# Design review: a nanobody against a TipAS antibiotic-recognition domain-containing protein

The target is a TipAS antibiotic-recognition domain-containing protein from Lachnospiraceae; the sequence shown may be one domain of it.

Target sequence: MASKRFEKGSEEWQMFREYWALCQQFWELEDNDEYWEQVIYSTNEFYKKYKENNEIFAKEIALALVDTLDKKSKKEKEP

Starting nanobody, numbered sequentially along the chain: QVQLVESGGGLVQAGGSLRLSCAASRRSFRGMAMAWFRQAPGKEREFVAKISSSGNSTTYGDSVKGRFTISRDKGKNTVYLQMDSLKPEDTAVYYCAASLSGGDTGSEDDYFYWGQGTQVTVSS

Modelled complex:
């Protein structure tokens, strides 16, 4: 089975580093319009940056982050 | 998982009015641009209207400009389409959609979240 190495400094390596930072940026949930506007803006900028060479993956993980934050916010409000 | 739910469709006579509602169940939609699209039988899905996350910017398709009004109530996380001066050619299934882009585009490819649609029928 062949594998692909994502070398340090490659686009994929940078994409994962930025995705990690994006996750950390929004991991502390807020219940206000400004928070969600920033989540959407930042994830869209991430997608736009990486879509040229990694469209499918960048789209899927951008949406996954948004979906994850939504699910986390729902759990925090449930009894 | 159904996250956008349209309602308010039905049968109406030409010249009449209807108000469609789109209830969003996710908090993330508060940050998204929202839109209405429609699809008549045998035709491609057509852009109708979009509204920015803030509600301050609206865009309309040429065929509905001046007759339809899109609005949103962020407190209820709901988007509306007020349809006035309805014509038989407005008959279609109307879909609510949400986009990550605060976009200038009316292209359906920019919308990643879709409702199941509500039927609007305008009789002559």
């Amino acid at each position: 089975m062949a594998s692909k190495r994502f070398e340090k400094g490659s686009e994929e390596w940078q994409m994962f580093r930025e995705y990690w930072a994006l996750c950390q940026q929004f991991w502390e949930l807020e219940d206000n319009d400004e928070y969600w506007e920033q989540v959407i803006y930042s994830t869209n900028e991430f997608y736009k940056k990486y879509k040229e060479n990694n469209e499918i993956f960048a789209k899927e993980i951008a949406l996954a982050l948004v979906d994850t934050l939504d699910k986390k916010s729902k759990k925090e409000k449930e009894p | 998982q159904v996250q956008l739910v349209e309602s308010g469709g039905g049968l109406v006579q030409a010249g009449g009015s209807l108000r469609l509602s789109c209830a969003a169940s996710r908090r993330s939609f508060r940050g998204m641009a929202m839109a209405w699209f429609r699809q008549a039988p045998g035709k491609e899905r057509e852009f109708v209207a979009k509204i920015s996350s803030s509600g301050n910017s609206t865009t309309y398709g040429d065929s509905v400009k001046g007759r339809f009004t899109i609005s949103r109530d962020k407190g209820k996380n709901t988007v509306y389409l007020q349809m006035d001066s309805l014509k038989p050619e407005d008959t279609a299934v109307y879909y609510c959609a949400a986009s990550l882009s605060g976009g200038d585009t009316g292209s359906e490819d920019d919308y990643f979240y879709w409702g199941q649609g509500t039927q609007v029928t305008v009789s002559s």

The complexes described here were computed, and so were the verdicts on binding, which were read from those models; nothing was measured.

## Trial 1: Ser101 to Asn

The starting design was the first template. Bearing the Ser101 to Asn substitution, the binder was predicted to bind the target with unchanged strength. Ser101 sits in CDR3, where it only grazed the target's Asn44, and Asn101 made the same slight contact. One small polar side chain had replaced another at the edge of the interface, which probably left little to gain or lose. The edit was not carried forward, and the template stayed as it was.

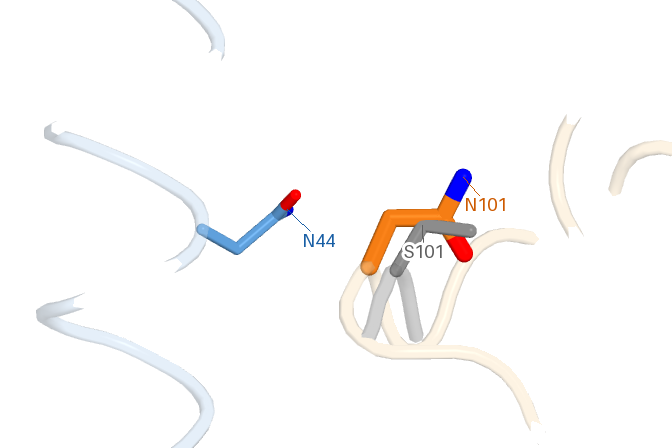
Ser101 to Asn beside the target's Asn44, with the old side chain in gray, the new one in orange and the target's residues in blue. Throughout, dashed lines are the polar contacts of just the one model drawn; the text counts only contacts that most of the models share.

## Trial 2: Gly31 to Leu

The predicted outcome for Gly31 to Leu, with the template as the point of comparison, was a loss. Gly31, in CDR1, lay close to the target's Trp36, Glu37 and Ile40 but touched them only lightly. The model gave Leu31 no trustworthy position, so its new contacts cannot be described. Leucine is far larger than glycine, and the likeliest reason is that the space beside this helix could not take the added bulk. The edit was dropped.

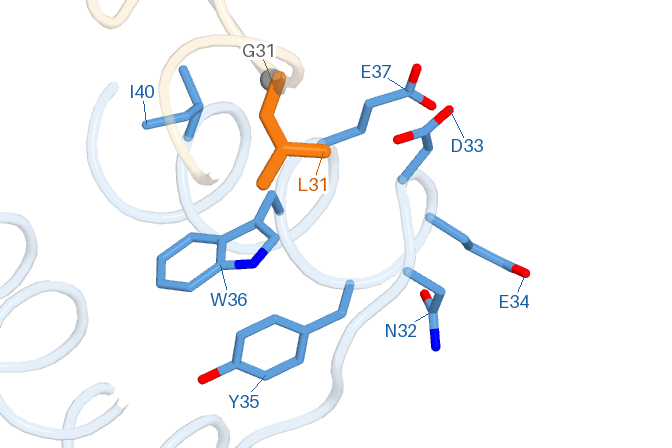
Gly31 to Leu, laid onto the earlier design's pose, near the target's Trp36, Glu37 and Ile40.

## Trial 3: Tyr113 to Asn

The short version for Tyr113 to Asn: likely much worse binding. In the template, Tyr113 of CDR3 did two jobs, resting against the target's Leu63 and hydrogen bonding to its Asp67. Asn113 could not be placed with any confidence. Asparagine is polar but small and has no aromatic ring, so it probably could not replace the tyrosine's contact with Leu63. The template kept Tyr113.

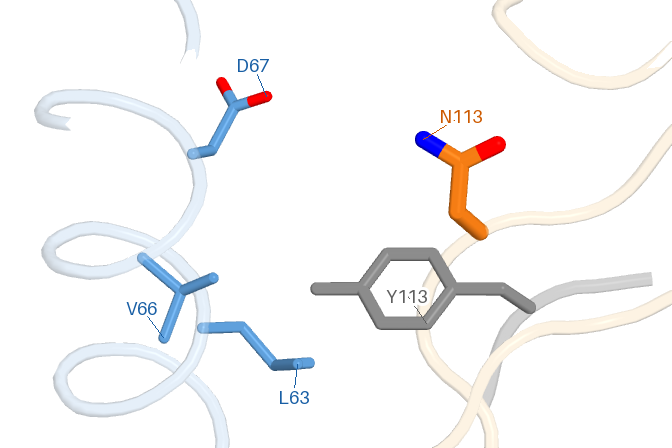
Tyr113 to Asn near the target's Leu63, Val66 and Asp67.

## Trial 4: Arg26 to His

Arg26 to His in the binder was expected to lower affinity for the target. Arg26, in CDR1, packed against two acidic target residues, Asp67 and Asp70, and formed salt bridges with both. The placement of His26 was too uncertain to interpret. Histidine is mostly uncharged at neutral pH, so a weaker attraction to the two aspartates is a reasonable explanation. The template kept Arg26.

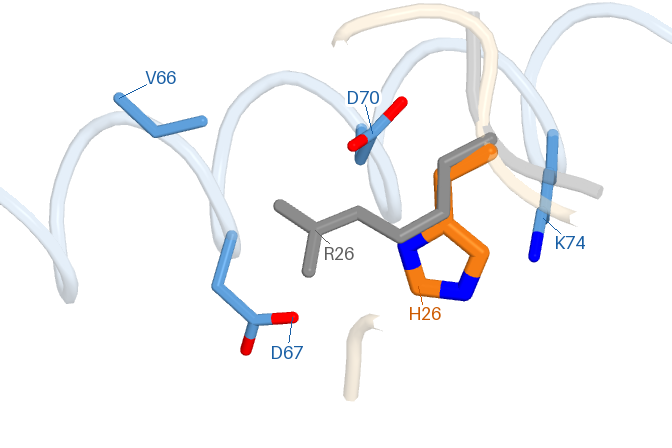
Arg26 to His near the target's Val66, Asp67, Asp70 and Lys74.

## Trial 5: Arg26 to His, Ser28 to Val, Leu100 to Tyr and Tyr113 to Glu

Prediction placed this four-edit combination far below the template. Two edits were in CDR1 and two in CDR3, and all four replaced residues in contact with the target. Arg26 had its salt bridges to Asp67 and Asp70; Ser28 touched Trp36 and hydrogen bonded to Asp70 through both backbone and side chain; Leu100 packed among Ile40, Asn44 and Leu63; and Tyr113 met Leu63 and Asp67. None of the replacements had a dependable position. Glu113 would have brought negative charge towards Asp67, which may have hurt, but the trial cannot divide the loss among the edits. None was kept.

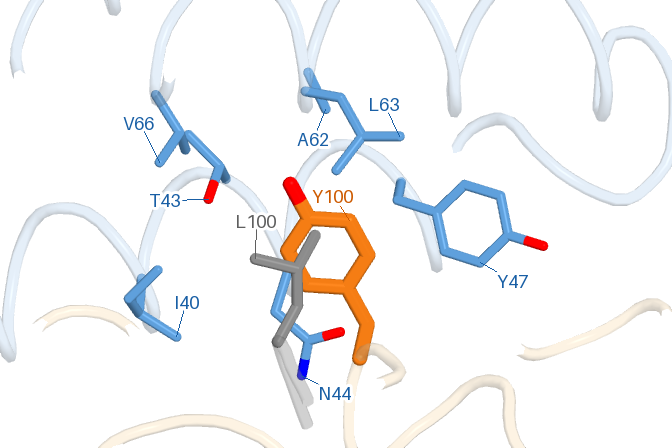
Leu100 to Tyr near the target's Ile40, Asn44, Tyr47 and Leu63.

## Trial 6: Ser28 to Leu

With Ser28 to Leu, predicted binding held steady versus the template. Ser28's hydrogen bonds to the target's Asp70 disappeared, while Leu28 kept the contact with Trp36 and added one with Val66. Nearby, Arg26 lost its salt bridge to Asp67 and its packing on both aspartates, but gained a hydrogen bond to Ser73 and contact with Lys74. New greasy contact may have offset the lost polar ones. As there was no gain, Ser28 stayed in the template.

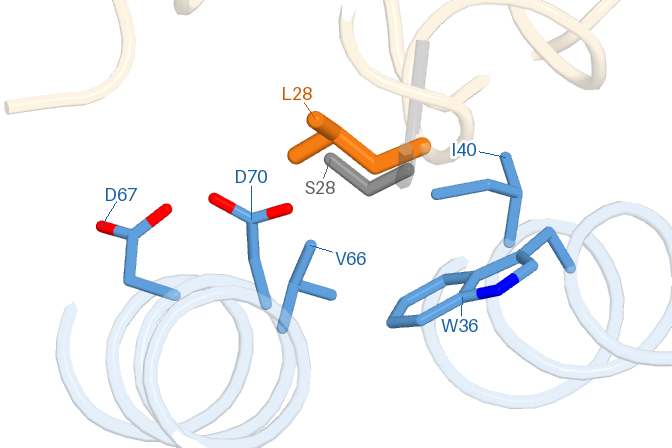
Ser28 to Leu near the target's Trp36, Val66, Asp67 and Asp70.

## Trial 7: Arg27 to Trp, Arg30 to Asn, Gly31 to Leu and Ser53 to Lys

Bearing these four substitutions, the binder was predicted to bind the target far less strongly. Arg27 had packed on Trp36, made a backbone hydrogen bond to Asp70 and sat uncomfortably near the like-charged Lys77. Arg30 had formed salt bridges with Asp31 and Asp33, Gly31 had lain lightly against the Trp36 helix, and Ser53 of CDR2 had brushed Glu37. No new side chain was placed reliably. Removing two arginines from an acidic stretch of the target plausibly contributed, though Gly31 to Leu had already looked harmful alone. The template was unchanged.

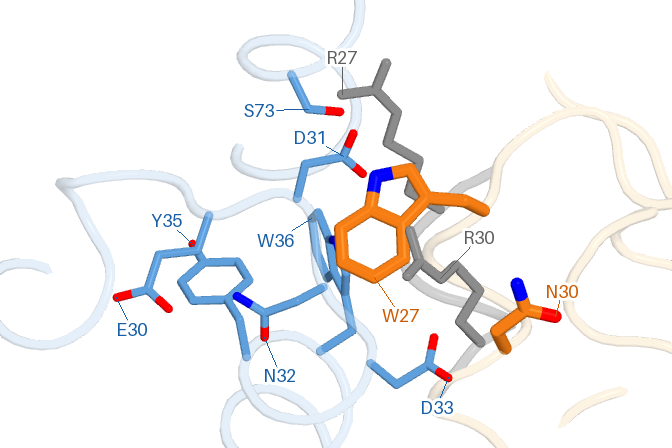
Arg27 to Trp and Arg30 to Asn, laid onto the earlier design's pose, near the target's Asp31, Asn32, Asp33 and Trp36.

## Trial 8: Gly31 to Ala

The predicted outcome for Gly31 to Ala, with the template as the point of comparison, was a gain. Where Gly31 had only skimmed Trp36, Glu37 and Ile40, Ala31 packed properly against all three. Around it, Arg27 moved out of reach of Lys77, formed a salt bridge with Asp33 and gained a side-chain hydrogen bond to the backbone of Asn32, while Arg30 lost its salt bridge to Asp31. A single methyl group was probably enough to fill the space without crowding it. Ala31 was carried forward in a new template.

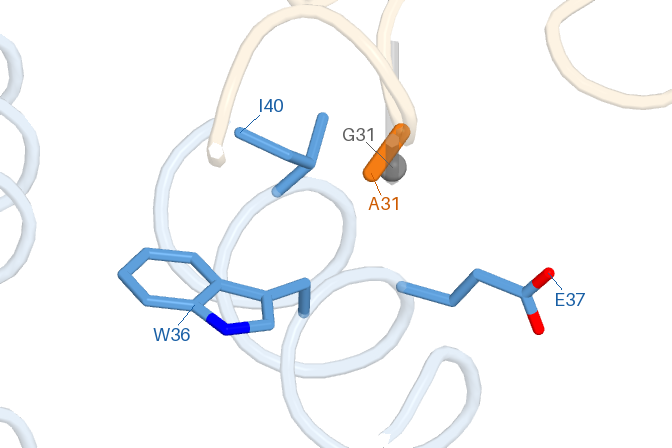
Gly31 to Ala against the target's Trp36, Glu37 and Ile40.

## Trial 9: Ser53 to Arg, Asn56 to Gly, Ser101 to Asn and Gly103 to Asp

The short version for these four edits together: likely better binding. In CDR2, Ser53 had no steady contact, whereas Arg53 packed on the target's Glu37. Asn56, also in CDR2, and Gly103, in CDR3, touched nothing steadily before or after the change, and position 101 still only grazed Asn44. Arg27 lost a salt bridge to Asp31. The attraction between Arg53 and Glu37 is the most visible candidate for the gain, but no variant tested it alone. All four edits joined Ala31 in the new template.

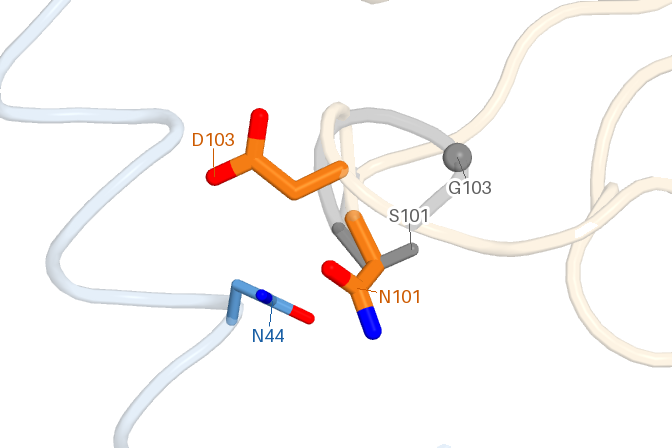
Ser101 to Asn and Gly103 to Asp, with the target's Asn44.

## Trial 10: Phe112 to Leu

Phe112 to Leu in the binder was expected to lower affinity for the target. Phe112, in CDR3, packed on Tyr47, Lys59 and Leu63, and Leu112 reached the same three residues. The list of contacts therefore does not account for the loss. Leucine is smaller and lacks an aromatic ring, so it may simply have covered less of this patch. Phe112 stayed.

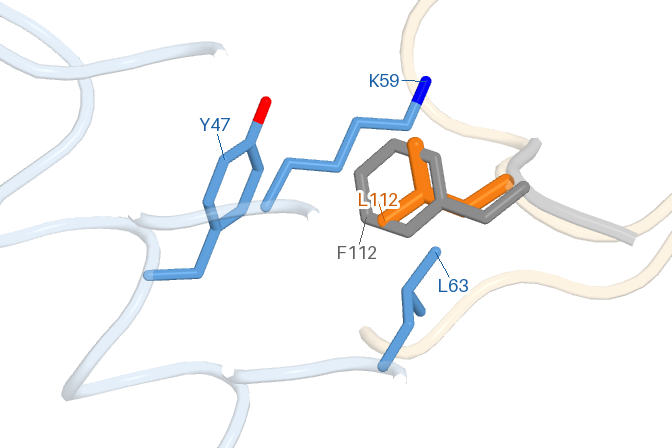
Phe112 to Leu against the target's Tyr47, Lys59 and Leu63.

## Trial 11: Tyr113 to Ser

Prediction placed Tyr113 to Ser far below the template. Tyr113 still packed on Leu63 and hydrogen bonded to Asp67; Ser113 had no steady contact with the target at all. The neighboring Phe112 also lost its packing on Tyr47 and Lys59. Serine keeps a hydroxyl but is much too small to replace tyrosine's bulk, which probably explains the damage. The edit was discarded.

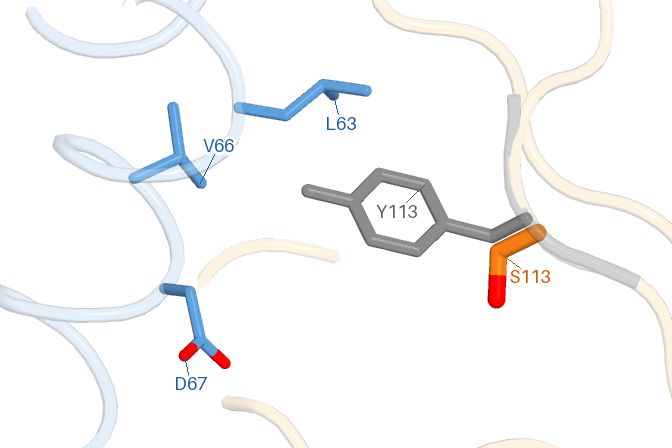
Tyr113 to Ser near the target's Leu63, Val66 and Asp67.

## Trial 12: Arg26 to Gly

With Arg26 to Gly, predicted binding deteriorated sharply versus the template. The edit removed the whole side chain that had bridged to Asp67 and Asp70, and the model offered no reliable view of the altered loop. The loss of positive charge opposite two acids is the simplest explanation. Arg26 remained in the template.

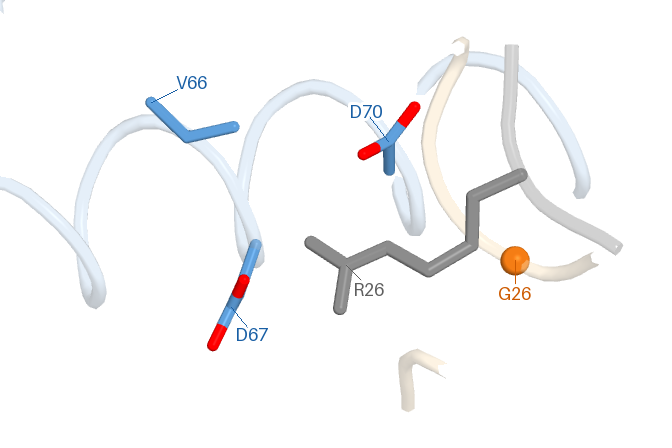
Arg26 to Gly, laid onto the earlier design's pose, near the target's Val66, Asp67 and Asp70.

## Trial 13: Arg26 to Ser, Arg27 to Lys and Phe112 to Tyr

Bearing these three substitutions, the binder was predicted to bind the target much less strongly. Ser26 kept some contact with Asp70 and hydrogen bonded to Lys74, but both of Arg26's salt bridges were gone. Lys27 exchanged the salt bridge to Asp33 for one to Asp31, lost the backbone hydrogen bond to Asp70 and came near the like-charged Lys77. Tyr112 held on to Lys59 and Leu63 but not Tyr47. The lost charge at position 26 probably mattered, although the three effects cannot be separated. The template stood.

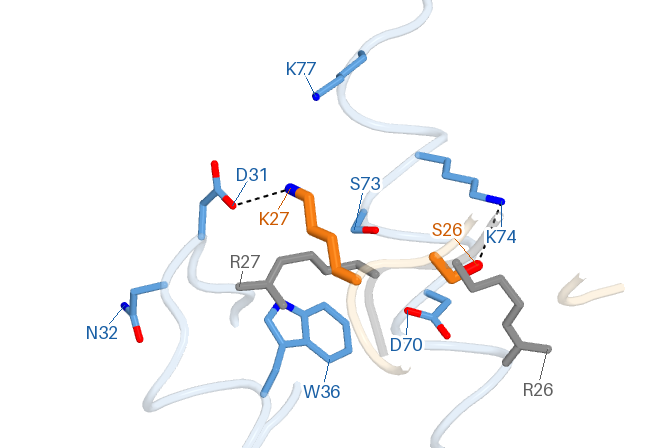
Arg27 to Lys and Arg26 to Ser near the target's Asp31, Trp36, Asp70, Lys74 and Lys77.

## Trial 14: Ala31 to Ile, Leu100 to Gln and Asn101 to Asp

The predicted outcome for this trio, with the template as the point of comparison, was a large loss. Ala31 had fitted against Trp36, Glu37 and Ile40, Leu100 had packed on Asn44 and Leu63, and Asn101 had skimmed Asn44. None of the replacements settled into a believable position. Ile31 restored bulk where leucine had already fared badly, and Gln100 put a polar group where a greasy one had been; either could have contributed. No edit was kept.

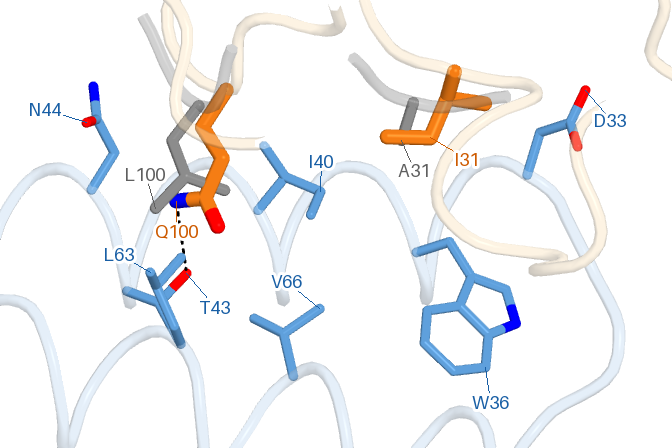
Leu100 to Gln and Ala31 to Ile near the target's Trp36, Ile40, Asn44 and Leu63.

## Trial 15: Asp104 to Gly, Asp109 to Glu and Asp110 to Glu

The short version for these three CDR3 edits: likely better binding. None of the three positions had a steady contact with the target, before or after. The one recorded change was elsewhere, where Arg27 regained a salt bridge to Asp31. Removing the negative charge at position 104 may have suited a target surface rich in acids, but the contacts do not really explain the gain or show which edit mattered. All three were carried forward.

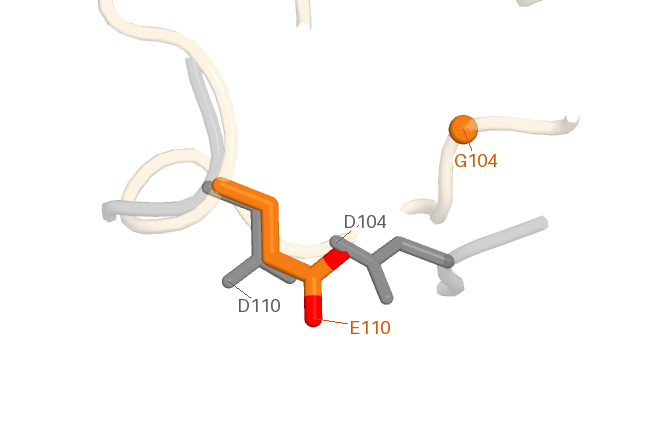
Asp104 to Gly and Asp110 to Glu in CDR3, with no target residue close enough to be drawn.

## Trial 16: Arg26 to Tyr, Arg27 to Tyr, Asn101 to Asp and Tyr113 to Asp

These four edits in the binder were expected to lower affinity for the target sharply. They replaced Arg26, with its salt bridges to Asp67 and Asp70; Arg27, which bridged to Asp31 and Asp33 and packed on Trp36; and Tyr113, which held Leu63 and Asp67. Asn101 had been peripheral. No replacement was placed with confidence. Taking away two positive charges and adding two negative ones probably suited this acidic surface poorly, though the shares cannot be assigned. The template was left alone.

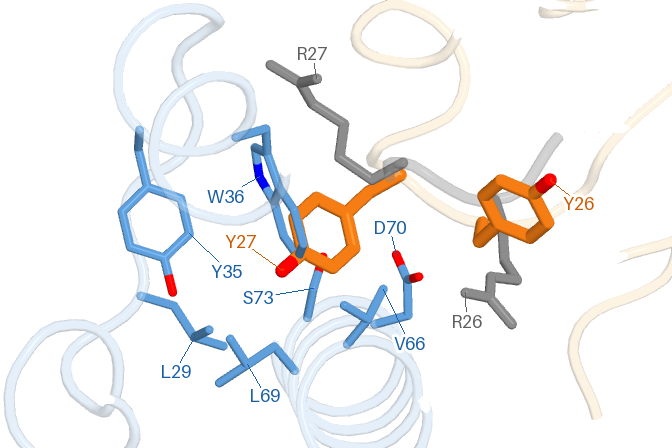
Arg27 to Tyr and Arg26 to Tyr, laid onto the earlier design's pose, near the target's Trp36, Val66, Asp70 and Ser73.

## The final design

The best design was the one from trial 15, predicted to bind far better than the starting nanobody. It combined Ala31, Arg53, Gly56, Asn101, Asp103, Gly104, Glu109 and Glu110.

Final nanobody: QVQLVESGGGLVQAGGSLRLSCAASRRSFRAMAMAWFRQAPGKEREFVAKISRSGGSTTYGDSVKGRFTISRDKGKNTVYLQMDSLKPEDTAVYYCAASLNGDGTGSEEEYFYWGQGTQVTVSS

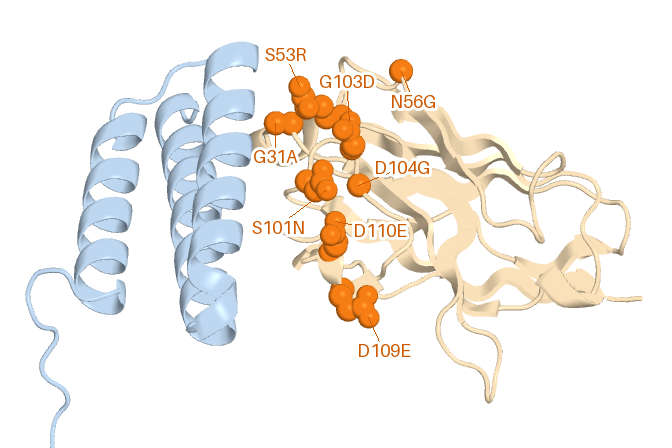
The whole final complex, with the target in pale blue, the binder in pale orange and the side chains that differ from the start as orange spheres.

## What this target wants from a binder

The predictions favor positive charge in CDR1 facing the target's acids. Arg26 is the clearest case: every replacement tried there came with a loss, including histidine and glycine alone. Arg27 also appears worth keeping, but its replacements were tested only in combinations. Arg53 opposite Glu37 looks promising, with the same doubt.

Position 31 favors a small side chain. Alanine improved on glycine, leucine was worse, and isoleucine appeared only in a losing combination.

In CDR3, the predictions favor tyrosine at 113, which pairs contact with Leu63 and a hydrogen bond to Asp67; asparagine and serine each cost a great deal alone. Phenylalanine suits 112 better than leucine, while tyrosine there remains unresolved. Leu100 is best left greasy, though its polar or larger replacements were never isolated.

Positions 28 and 101 are more forgiving, since Ser28 to Leu and Ser101 to Asn each changed little. What to avoid is bulk at 31, loss of charge at 26 and small side chains at 113. Added acids near the target's aspartates also look risky, although they were tried there only alongside other edits.